An antibody Fv against a DUF4406 domain-containing protein

The target, a DUF4406 domain-containing protein from Eubacteriales: MNKLIYVCSPYRGDIETNAKNAREYCRRIVAEGNIPIAPHLLFPQFMDDNIDAERERAMEMNLEIMRHSDEVRVFGGQISIGMWQEMKAAKELGVPVVQEGNK

The starting Fv: VH: EVQLQQSGPELVKPGASVKMSCKASGYTFTKYSMHWVKQKPGQGLEWIGFIFPGNVLIKYNEKFKGKATLTSDKSSSTAYMELSSLTSKDSAVYYCAREANIDLALDYWGQGTTLTVSS VL: DVLMTQTPLSLPVSLGDQASISCRSSQSLVSLVGNNLLEWYLQKPGQSPKLLIYKASNRASGVPDRFSGSGSGTDFTLKISRVEAEDLGVYYCFQNLYLPATFGGGTKLEIK

A model of the two together, with the target as the first chain:
């Protein structure tokens, strides 16, 4: 209970649908008694992913949040390049990667 | 000890489909990704895709979308690959390989399944 | 797709020689964490590939210390300090940081 769960899910592409889905994933984590952190729901509110320096800084901040998380939870059926690289990073940091959806 | 045991050689006619298997043992099947790799006779290695059996998360090389279908059976710890609409270009050895979690490398490989497509 | 270019394509050697194989990628293989996610595999005749090196420079379990990997970013090298008969086969570099994952074209190590 009260584990910090890094939410790994799509963002780029259909941003509106991806953000809506990410909020649903966060609600599931809350319902189980844990704490979701979804940087791709937070950082775009005040950082521009299209500016290279801001994108690089956001990726550094994502990594720091991930390092302090109890697990990375992967949502969605399609793995984006960004999600793939986050999954690799989590494994390198020794943070458990948990993939959502199986019984 | 980790082992990946693949199904035996297949000889099939053009237009058919084939489903080959990769049975894993010696580790928790649902905790590791399984990759599939193609090697045509006398040629190099080509990545087909992967499956994560834990939640059936799948990614294909675009070249193999529509050709290959990856599935798994958790109860038997077996990964499967089905190849459809076979042509002579599909004749190759096909490998399954496990991705290590921390090292991120393909640390264990099956022995390969030889597929021959002939008229 | 990330292009992985190996040189040479064929490397004839005498037993006991040093061998050096190059792999260049069209994209940086540095992960978000800062590791070089480049692997080397050896495929001996009639066998499946075997992992030699992961993260550019780490030897897999059971790999003799005559094998060493080096490099960073886009340029990587595999060296064999003293070639033995059991080292013969085809060497492949591999990246799995970008999708699709891609192999180099291979380098055949063979006796002169």
């Amino acid at each position: 209970m009260n584990k910090l769960i890094y939410v790994c899910s799509p963002y780029r592409g259909d941003i509106e649908t991806n953000a809506k889905n990410a909020r649903e994933y966060c609600r599931r984590i809350v319902a189980e008694g844990n704490i979701p952190i979804a940087p791709h729901l937070l950082f775009p509110q005040f950082m521009d992913d299209n500016i290279d320096a801001e994108r690089e800084r956001a990726m550094e901040m994502n990594l720091e949040i991930m390092r302090h998380s109890d697990e990375v939870r992967v949502f969605g059926g399609q793995i984006s390049i960004g999600m793939w690289q986050e999954m690799k990073a989590a494994k390198e940091l020794g943070v458990p990667v948990v993939q959502e959806g199986n019984k | 000890e980790v082992q990946l045991q693949q199904s035996g050689p297949e000889l099939v006619k053009p237009g058919a489909s084939v489903k080959m298997s990769c049975k894993a043992s010696g580790y928790t099947f649902t905790k590791y990704s399984m990759h599939w790799v193609k090697q045509k006779p006398g040629q190099g290695l080509e990545w087909i895709g992967f499956i994560f059996p834990g939640n059936v998360l799948i990614k294909y090389n675009e070249k193999f979308k529509g050709k290959a279908t990856l599935t798994s059976d958790k109860s038997s710890s077996t990964a499967y690959m089905e190849l459809s609409s076979l042509t002579s270009k599909d004749s190759a050895v096909y490998y399954c390989a496990r991705e290590a979690n921390i090292d991120l490398a393909l640390d264990y490989w099956g022995q390969g399944t030889t597929l021959t497509v002939s008229s | 797709d990330v292009l992985m270019t190996q040189t040479p394509l064929s490397l004839p050697v005498s037993l006991g020689d040093q061998a050096s194989i190059s792999c260049r990628s069209s994209q940086s293989l540095v992960s978000l964490v800062g590791n070089n996610l480049l692997e080397w595999y050896l495929q001996k005749p009639g066998q499946s590939p075997k992992l030699l090196i992961y993260k550019a420079s780490n030897r897999a379990s059971g790999v003799p210390d005559r094998f060493s990997g080096s490099g960073s970013g886009t340029d990587f090298t595999l060296k064999i300090s003293r070639v033995e008969a059991e080292d013969l086969g085809v060497y492949y570099c591999f990246q799995n940081l970008y999708l699709p994952a891609t192999f180099g074209g291979g380098t055949k190590l063979e006796i002169k």

The site spans a helical face of the target, including Trp84, Gln85, Lys88, Lys91 and Glu92, and extends to loop residue Ile79 and strand residue Gln99. At the start, CDR-H2 rests on Ile79, Trp84 and Gln99, while VH Glu99 in CDR-H3 forms salt bridges with both lysines. CDR-L1 gathers around Ala89, Glu92 and Leu93, and CDR-L3 meets Trp84 and Gln85.

Numbering is sequential along each chain. Binder residues carry VH or VL, and residues without a prefix belong to the target. Every structure and outcome here is computed, and none has been measured. Each step modifies the incumbent, the best design so far, and is compared with it.

Step 1. VH N101E ranks about the same as the start, which remains the incumbent. A glutamate in CDR-H3 could in principle pair with Lys91, but it only grazes that residue, as the asparagine does. Elsewhere, VH Lys59 gains a hydrogen bond to the Ile79 backbone, with no evident benefit.

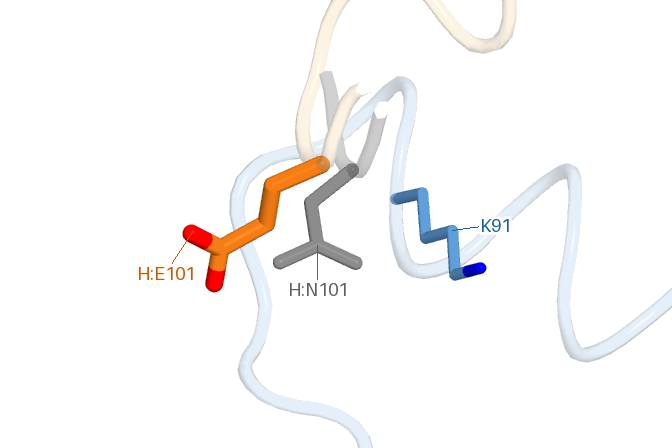
VH N101E beside Lys91, with the old side chain gray, the new one orange and the target blue. These views use one predicted model apiece and draw its polar contacts as dashes; some don't hold up in repeat predictions, and the text doesn't count them.

Step 2. VH F52W brings a large rise in predicted affinity and becomes the incumbent. The phenylalanine in CDR-H2 has no steady contact, whereas tryptophan packs against Met87, Lys91, Val97 and Gln99. In this background, the larger ring probably helps by covering partly hydrophobic surface between helix and strand. VH Leu57 also reaches Val74, and the VH Lys59 bond to Ile79 appears again.

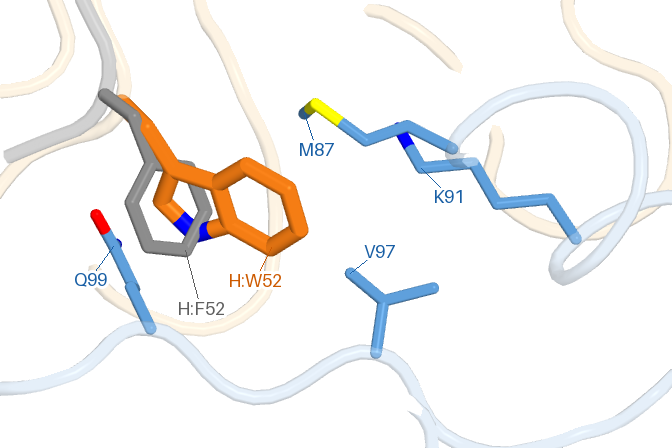
VH F52W with Met87, Lys91, Val97 and Gln99.

Step 3. VL N96R ranks worse and is dropped. Both residues at this CDR-L3 position make a backbone hydrogen bond to Trp84 and lie against Lys88. Arginine, however, puts a positive charge beside that lysine, so repulsion is the likely cost.

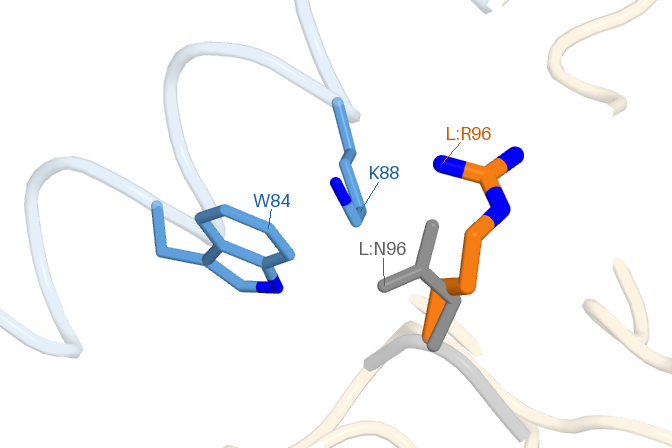
VL N96R with Trp84 and Lys88.

Step 4. With VH S33L, predicted affinity rises, and the change is kept. Serine in CDR-H1 only brushes Lys91, while leucine packs on Trp84, plausibly a good hydrophobic partner for it. Neighboring contacts adjust too: VH Trp52 leaves Lys91 and adds Val74 and Val98.

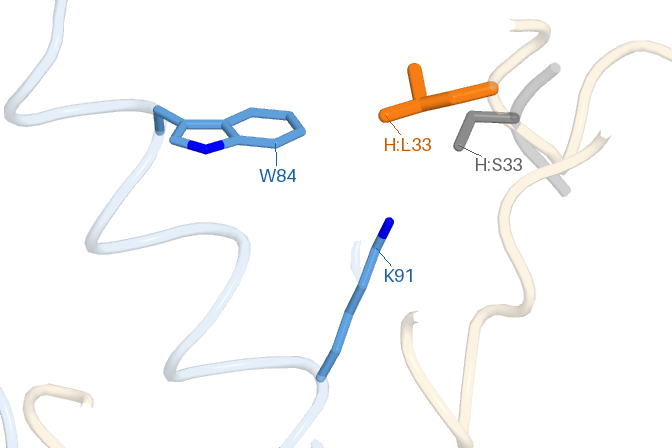
VH S33L with Trp84 and Lys91.

Step 5. VL S31R ranks far worse, so the incumbent stands. The serine's hydrogen bond to Glu92 becomes a salt bridge, and nearby CDR-L1 residues pick up Met59 and Leu63. These apparent gains do not explain the result. One possibility is that the position suits a small polar side chain and accommodates arginine poorly.

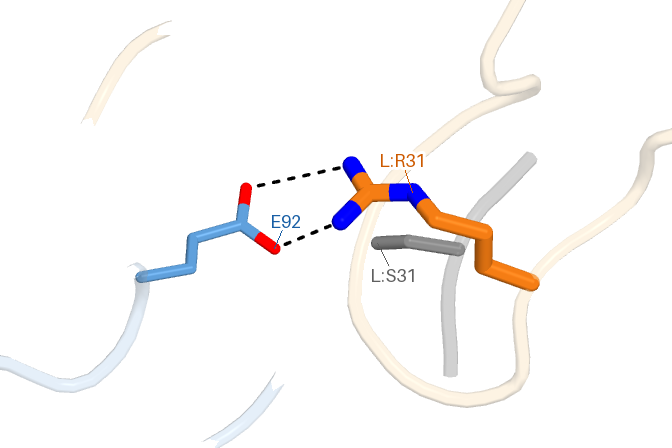
VL S31R with Glu92.

Step 6. Predicted affinity falls with VL L97R, which is discarded. Arginine keeps the backbone hydrogen bond from CDR-L3 to Gln85 and adds one through its side chain. Meanwhile, VL Leu37 loses Glu92 and VH Leu57 loses Gly77. The lost packing, or the cost of bringing a charge into the interface, may outweigh the new bond.

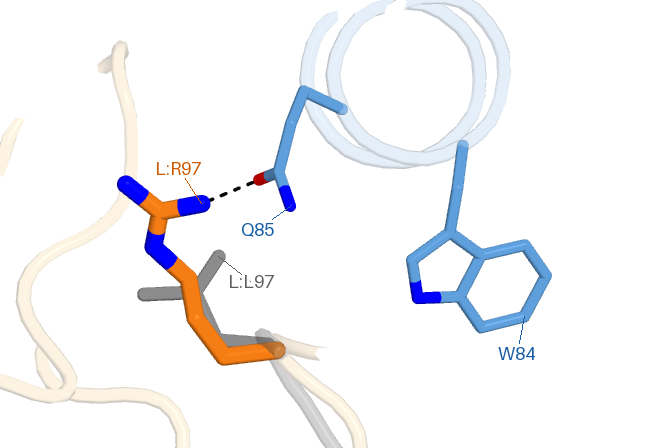
VL L97R with Trp84 and Gln85.

Step 7. VL L37F + Y98L leaves the ranking essentially unchanged and is not kept. Phenylalanine in CDR-L1 adds packing on Lys88 to the existing Glu92 contact, while VL position 98 stays at the fringe of Ile81 and Gln85. VH Glu99 loses its salt bridge to Lys91, and VH Leu104 loses Glu92, so gains and losses may cancel.

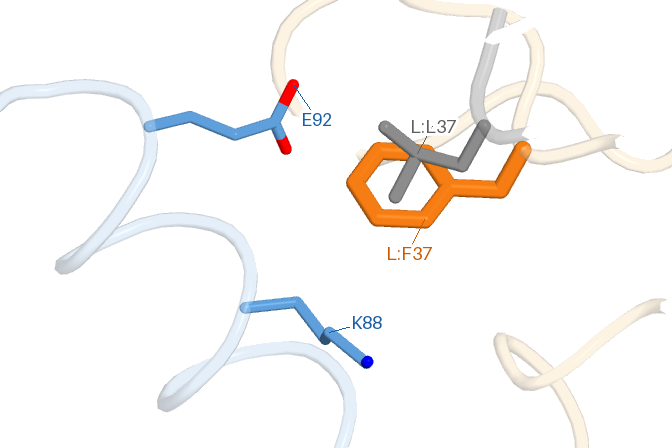
VL L37F with Lys88 and Glu92.

Step 8. VH P53S ranks level with the incumbent, which stays. The proline's backbone hydrogen bond to Gln99 gives way to a glancing contact, suggesting that this CDR-H2 bond contributes little.

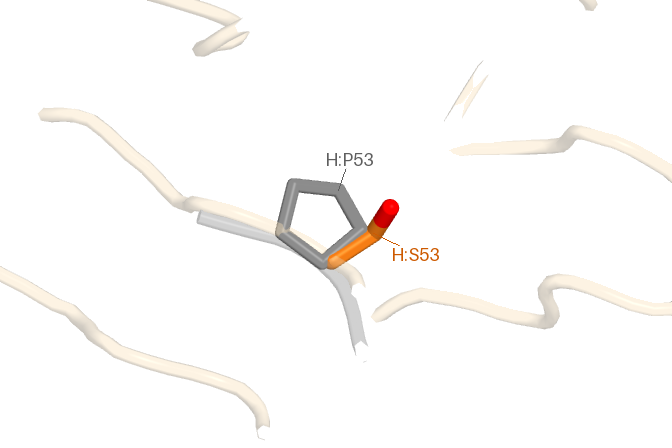
VH P53S, with no target residue close enough to be drawn.

Step 9. VH V56T makes no appreciable difference to predicted affinity and is set aside. Valine and threonine are similar in shape, and both only skim Gln99 from the edge of CDR-H2. A new backbone hydrogen bond between VH Trp52 and Gln99 brings no visible reward.

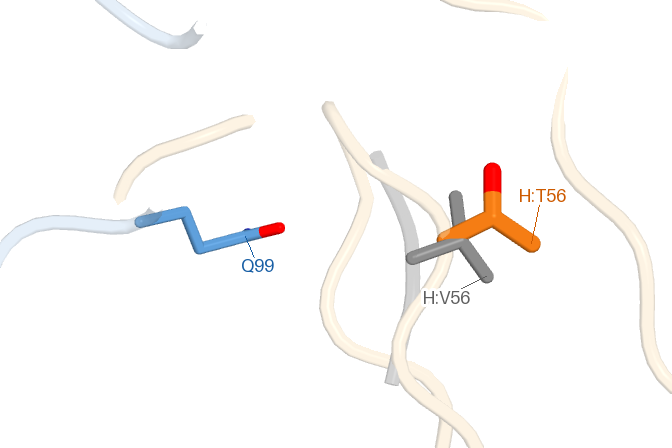
VH V56T with Gln99.

Step 10. VL N96Q ranks about even, and the incumbent holds. Glutamine keeps the backbone hydrogen bond to Trp84 and trades a backbone bond to Lys88 for a side-chain bond and packing. That a longer neutral residue is tolerated supports charge as the problem in step 3.

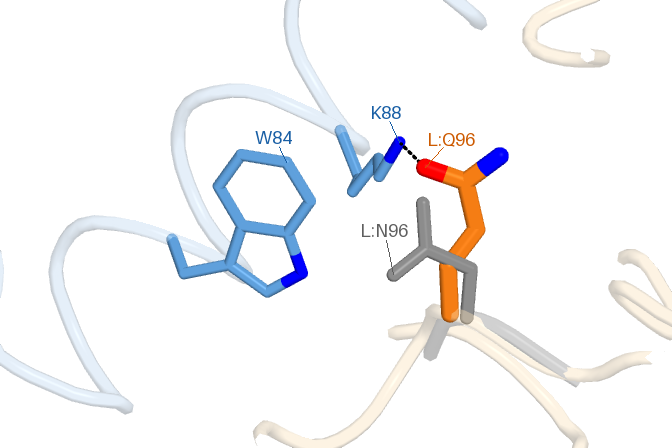
VL N96Q with Trp84 and Lys88.

Step 11. Predicted affinity holds steady with VH T30L, which is not carried forward. Threonine and leucine alike have only marginal contact with Asn102, so extra hydrophobic bulk in this part of CDR-H1 seems to have little to cover.

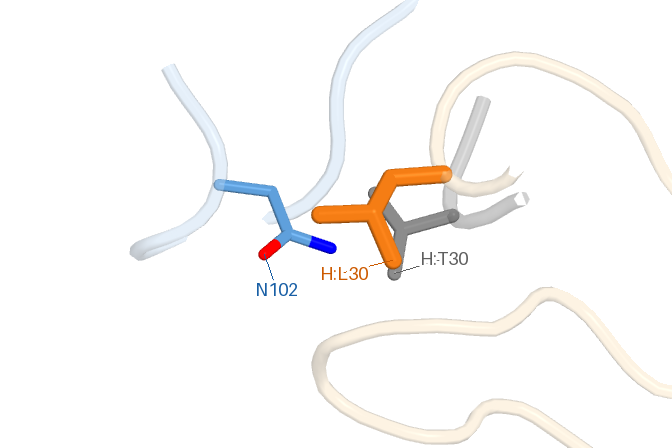
VH T30L with Asn102.

Step 12. VH W52F ranks about the same, and tryptophan stays. Phenylalanine gives up Val74, Met87, Val97 and Val98, but retains Gln99 and makes a backbone hydrogen bond to it, while VH Leu57 takes over Val74. The contacts do not readily explain why reversing step 2 costs so little. VH Leu33 has arrived since then, so the benefits of the two changes may overlap.

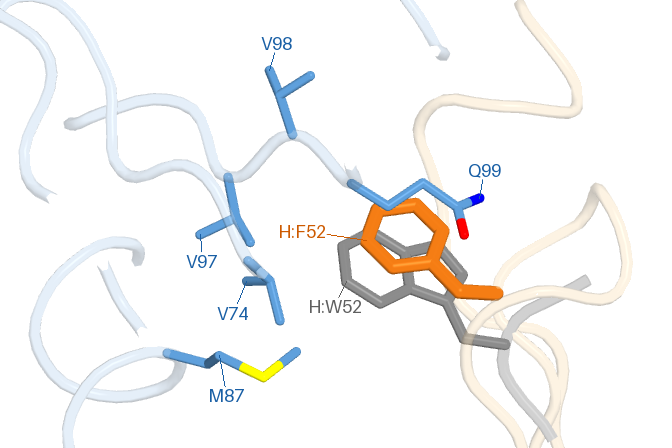
VH W52F with Val74, Met87, Val97, Val98 and Gln99.

Step 13. VH G54N leaves predicted affinity much where it is and is passed over. Glycine in CDR-H2 hardly reaches Gln99 or Asn102, whereas asparagine packs on Asn102. This contact near the target's C-terminus is probably too peripheral to matter.

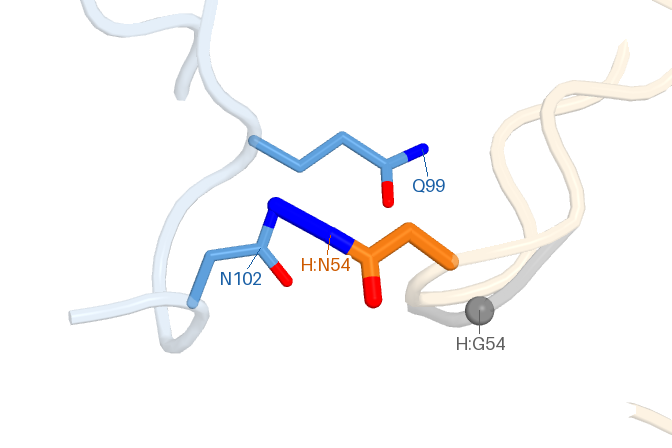
VH G54N with Gln99 and Asn102.

Step 14. VH L33Y ranks worse, so leucine is retained. Tyrosine still packs on Trp84 and extends to Met87 and Lys91, but VL Leu97 loses its backbone hydrogen bond to Gln85. Together with step 4, this suggests a space that leucine fills better than serine and that tyrosine crowds.

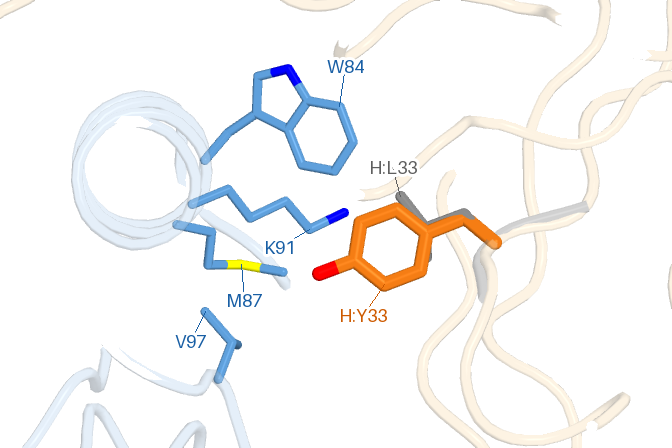
VH L33Y with Trp84, Met87, Lys91 and Val97.

Step 15. VH L57I + L104N raises predicted affinity and gives a new incumbent. Isoleucine in CDR-H2 keeps the packing on Ile79 but releases Gly77. In CDR-H3, leucine's packing on Lys91 and Glu92 is replaced by an asparagine that lies against Lys88 and hydrogen-bonds to it. The VH Ala100 backbone also gains a bond to Lys91. A polar residue may suit these charged surroundings, but neither change is tested alone, so the credit belongs to the pair.

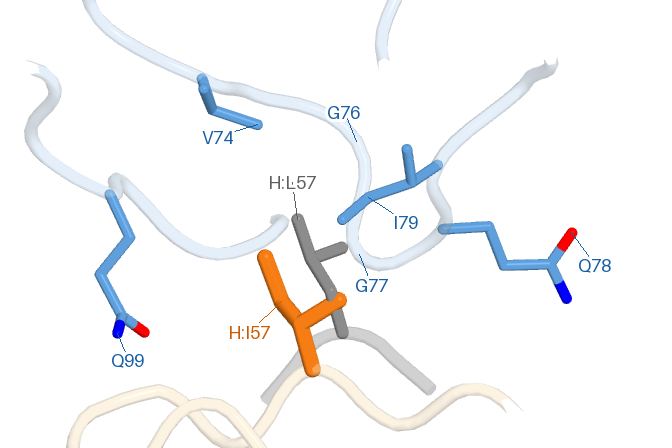
VH L57I with Val74, Gly77, Ile79, Gln99 and nearby target residues.

Step 16. VH N101K + VL N96D ranks on a par with the incumbent and is not adopted. The lysine stays at the margin of Lys91. The aspartate keeps the backbone bond to Trp84 and forms a salt bridge with Lys88, while VL Leu97 loses its backbone bond to Trp84. Lys88 already has VH Glu99 as a partner, so another acid may add little, though the two changes could also offset each other.

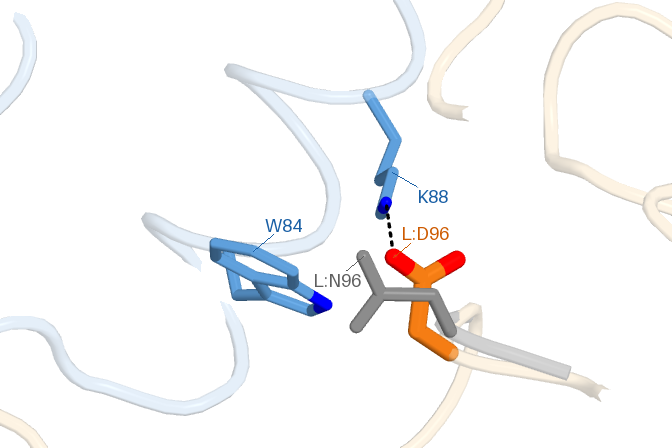
VL N96D with Trp84 and Lys88.

Step 17. VL L99R lowers predicted affinity and is rejected. Leucine in CDR-L3 packs on Trp84, whereas arginine hydrogen-bonds to the Ile79 backbone instead. The new bond probably cannot repay the lost hydrophobic contact.

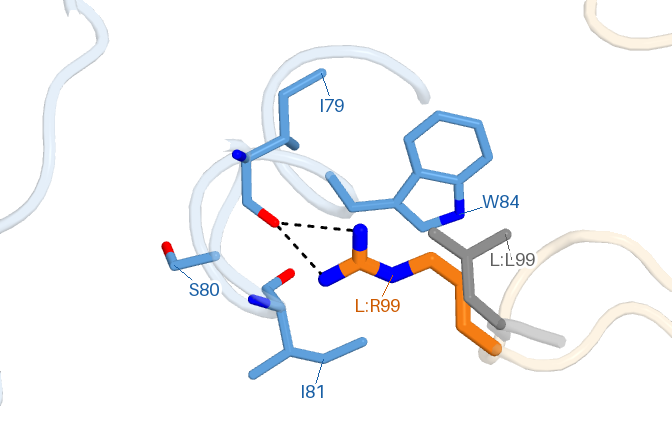
VL L99R with Ile79, Ser80, Ile81 and Trp84.

Step 18. VH G54S + VL S31V ranks far worse, leaving the incumbent in place. The new VH serine only skirts Gln99, like the glycine. Valine packs on Ala89 but cannot make the hydrogen bond to Glu92. The Fv shifts on the target, with VL Leu32 losing Gln85 and VL Val33 losing Ala89 and Glu92. Steps 5 and 13 make VL S31V the likelier cause, although it is not isolated.

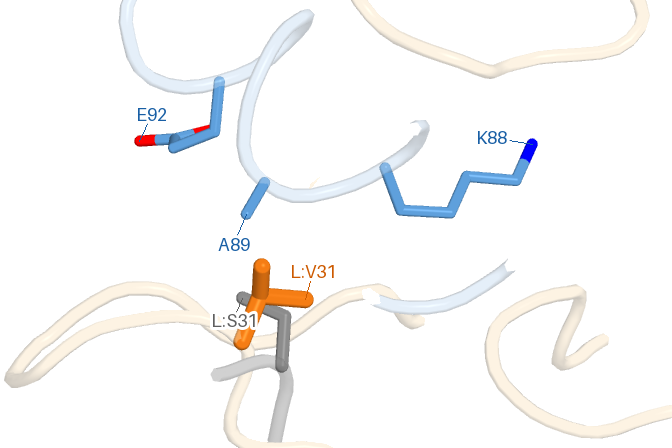
VL S31V with Lys88, Ala89 and Glu92.

The best design comes from step 15 and carries VH S33L + F52W + L57I + L104N, with VL unchanged. It ranks far better than the start, and its interface is predicted with confidence.

Its sequence: VH: EVQLQQSGPELVKPGASVKMSCKASGYTFTKYLMHWVKQKPGQGLEWIGFIWPGNVIIKYNEKFKGKATLTSDKSSSTAYMELSSLTSKDSAVYYCAREANIDNALDYWGQGTTLTVSS VL: DVLMTQTPLSLPVSLGDQASISCRSSQSLVSLVGNNLLEWYLQKPGQSPKLLIYKASNRASGVPDRFSGSGSGTDFTLKISRVEAEDLGVYYCFQNLYLPATFGGGTKLEIK

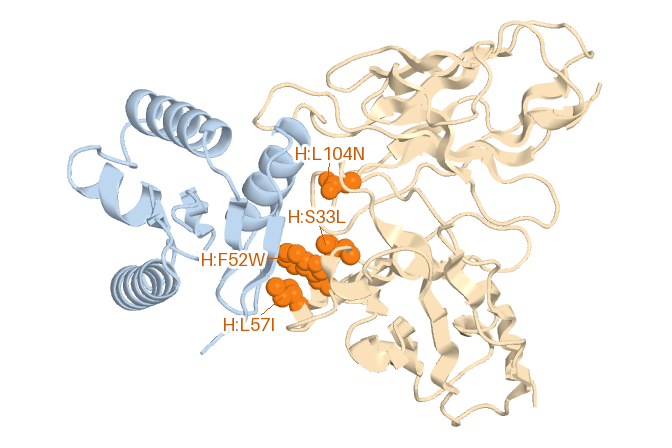
The final complex, with the target pale blue, the binder pale orange and the side chains that differ from the start as orange spheres.

Against this target, the predictions favor hydrophobic cover for Trp84, supplied by VH Leu33, VH Phe50 and VL Leu99. VH position 52 suits an aromatic ring facing the strand around Gln99. Tryptophan gives a large predicted gain at first, though phenylalanine does about as well once VH Leu33 is present. VH Ile57 on Ile79 and VH Asn104 on Lys88 are favored as a pair.

The charged part of the helix is met by VH Glu99 at Lys88 and Lys91, and by VL Ser31 and VL Asn35 at Glu92. The predictions favor keeping that small serine, and accept a neutral amide or, in the pair tried, an acid at VL position 96. The changes tried at VH positions 30, 53, 56 and 101 matter little. The predictions disfavor tyrosine at VH position 33 and arginine at VL positions 31, 96, 97 and 99, even where it adds a hydrogen bond or salt bridge.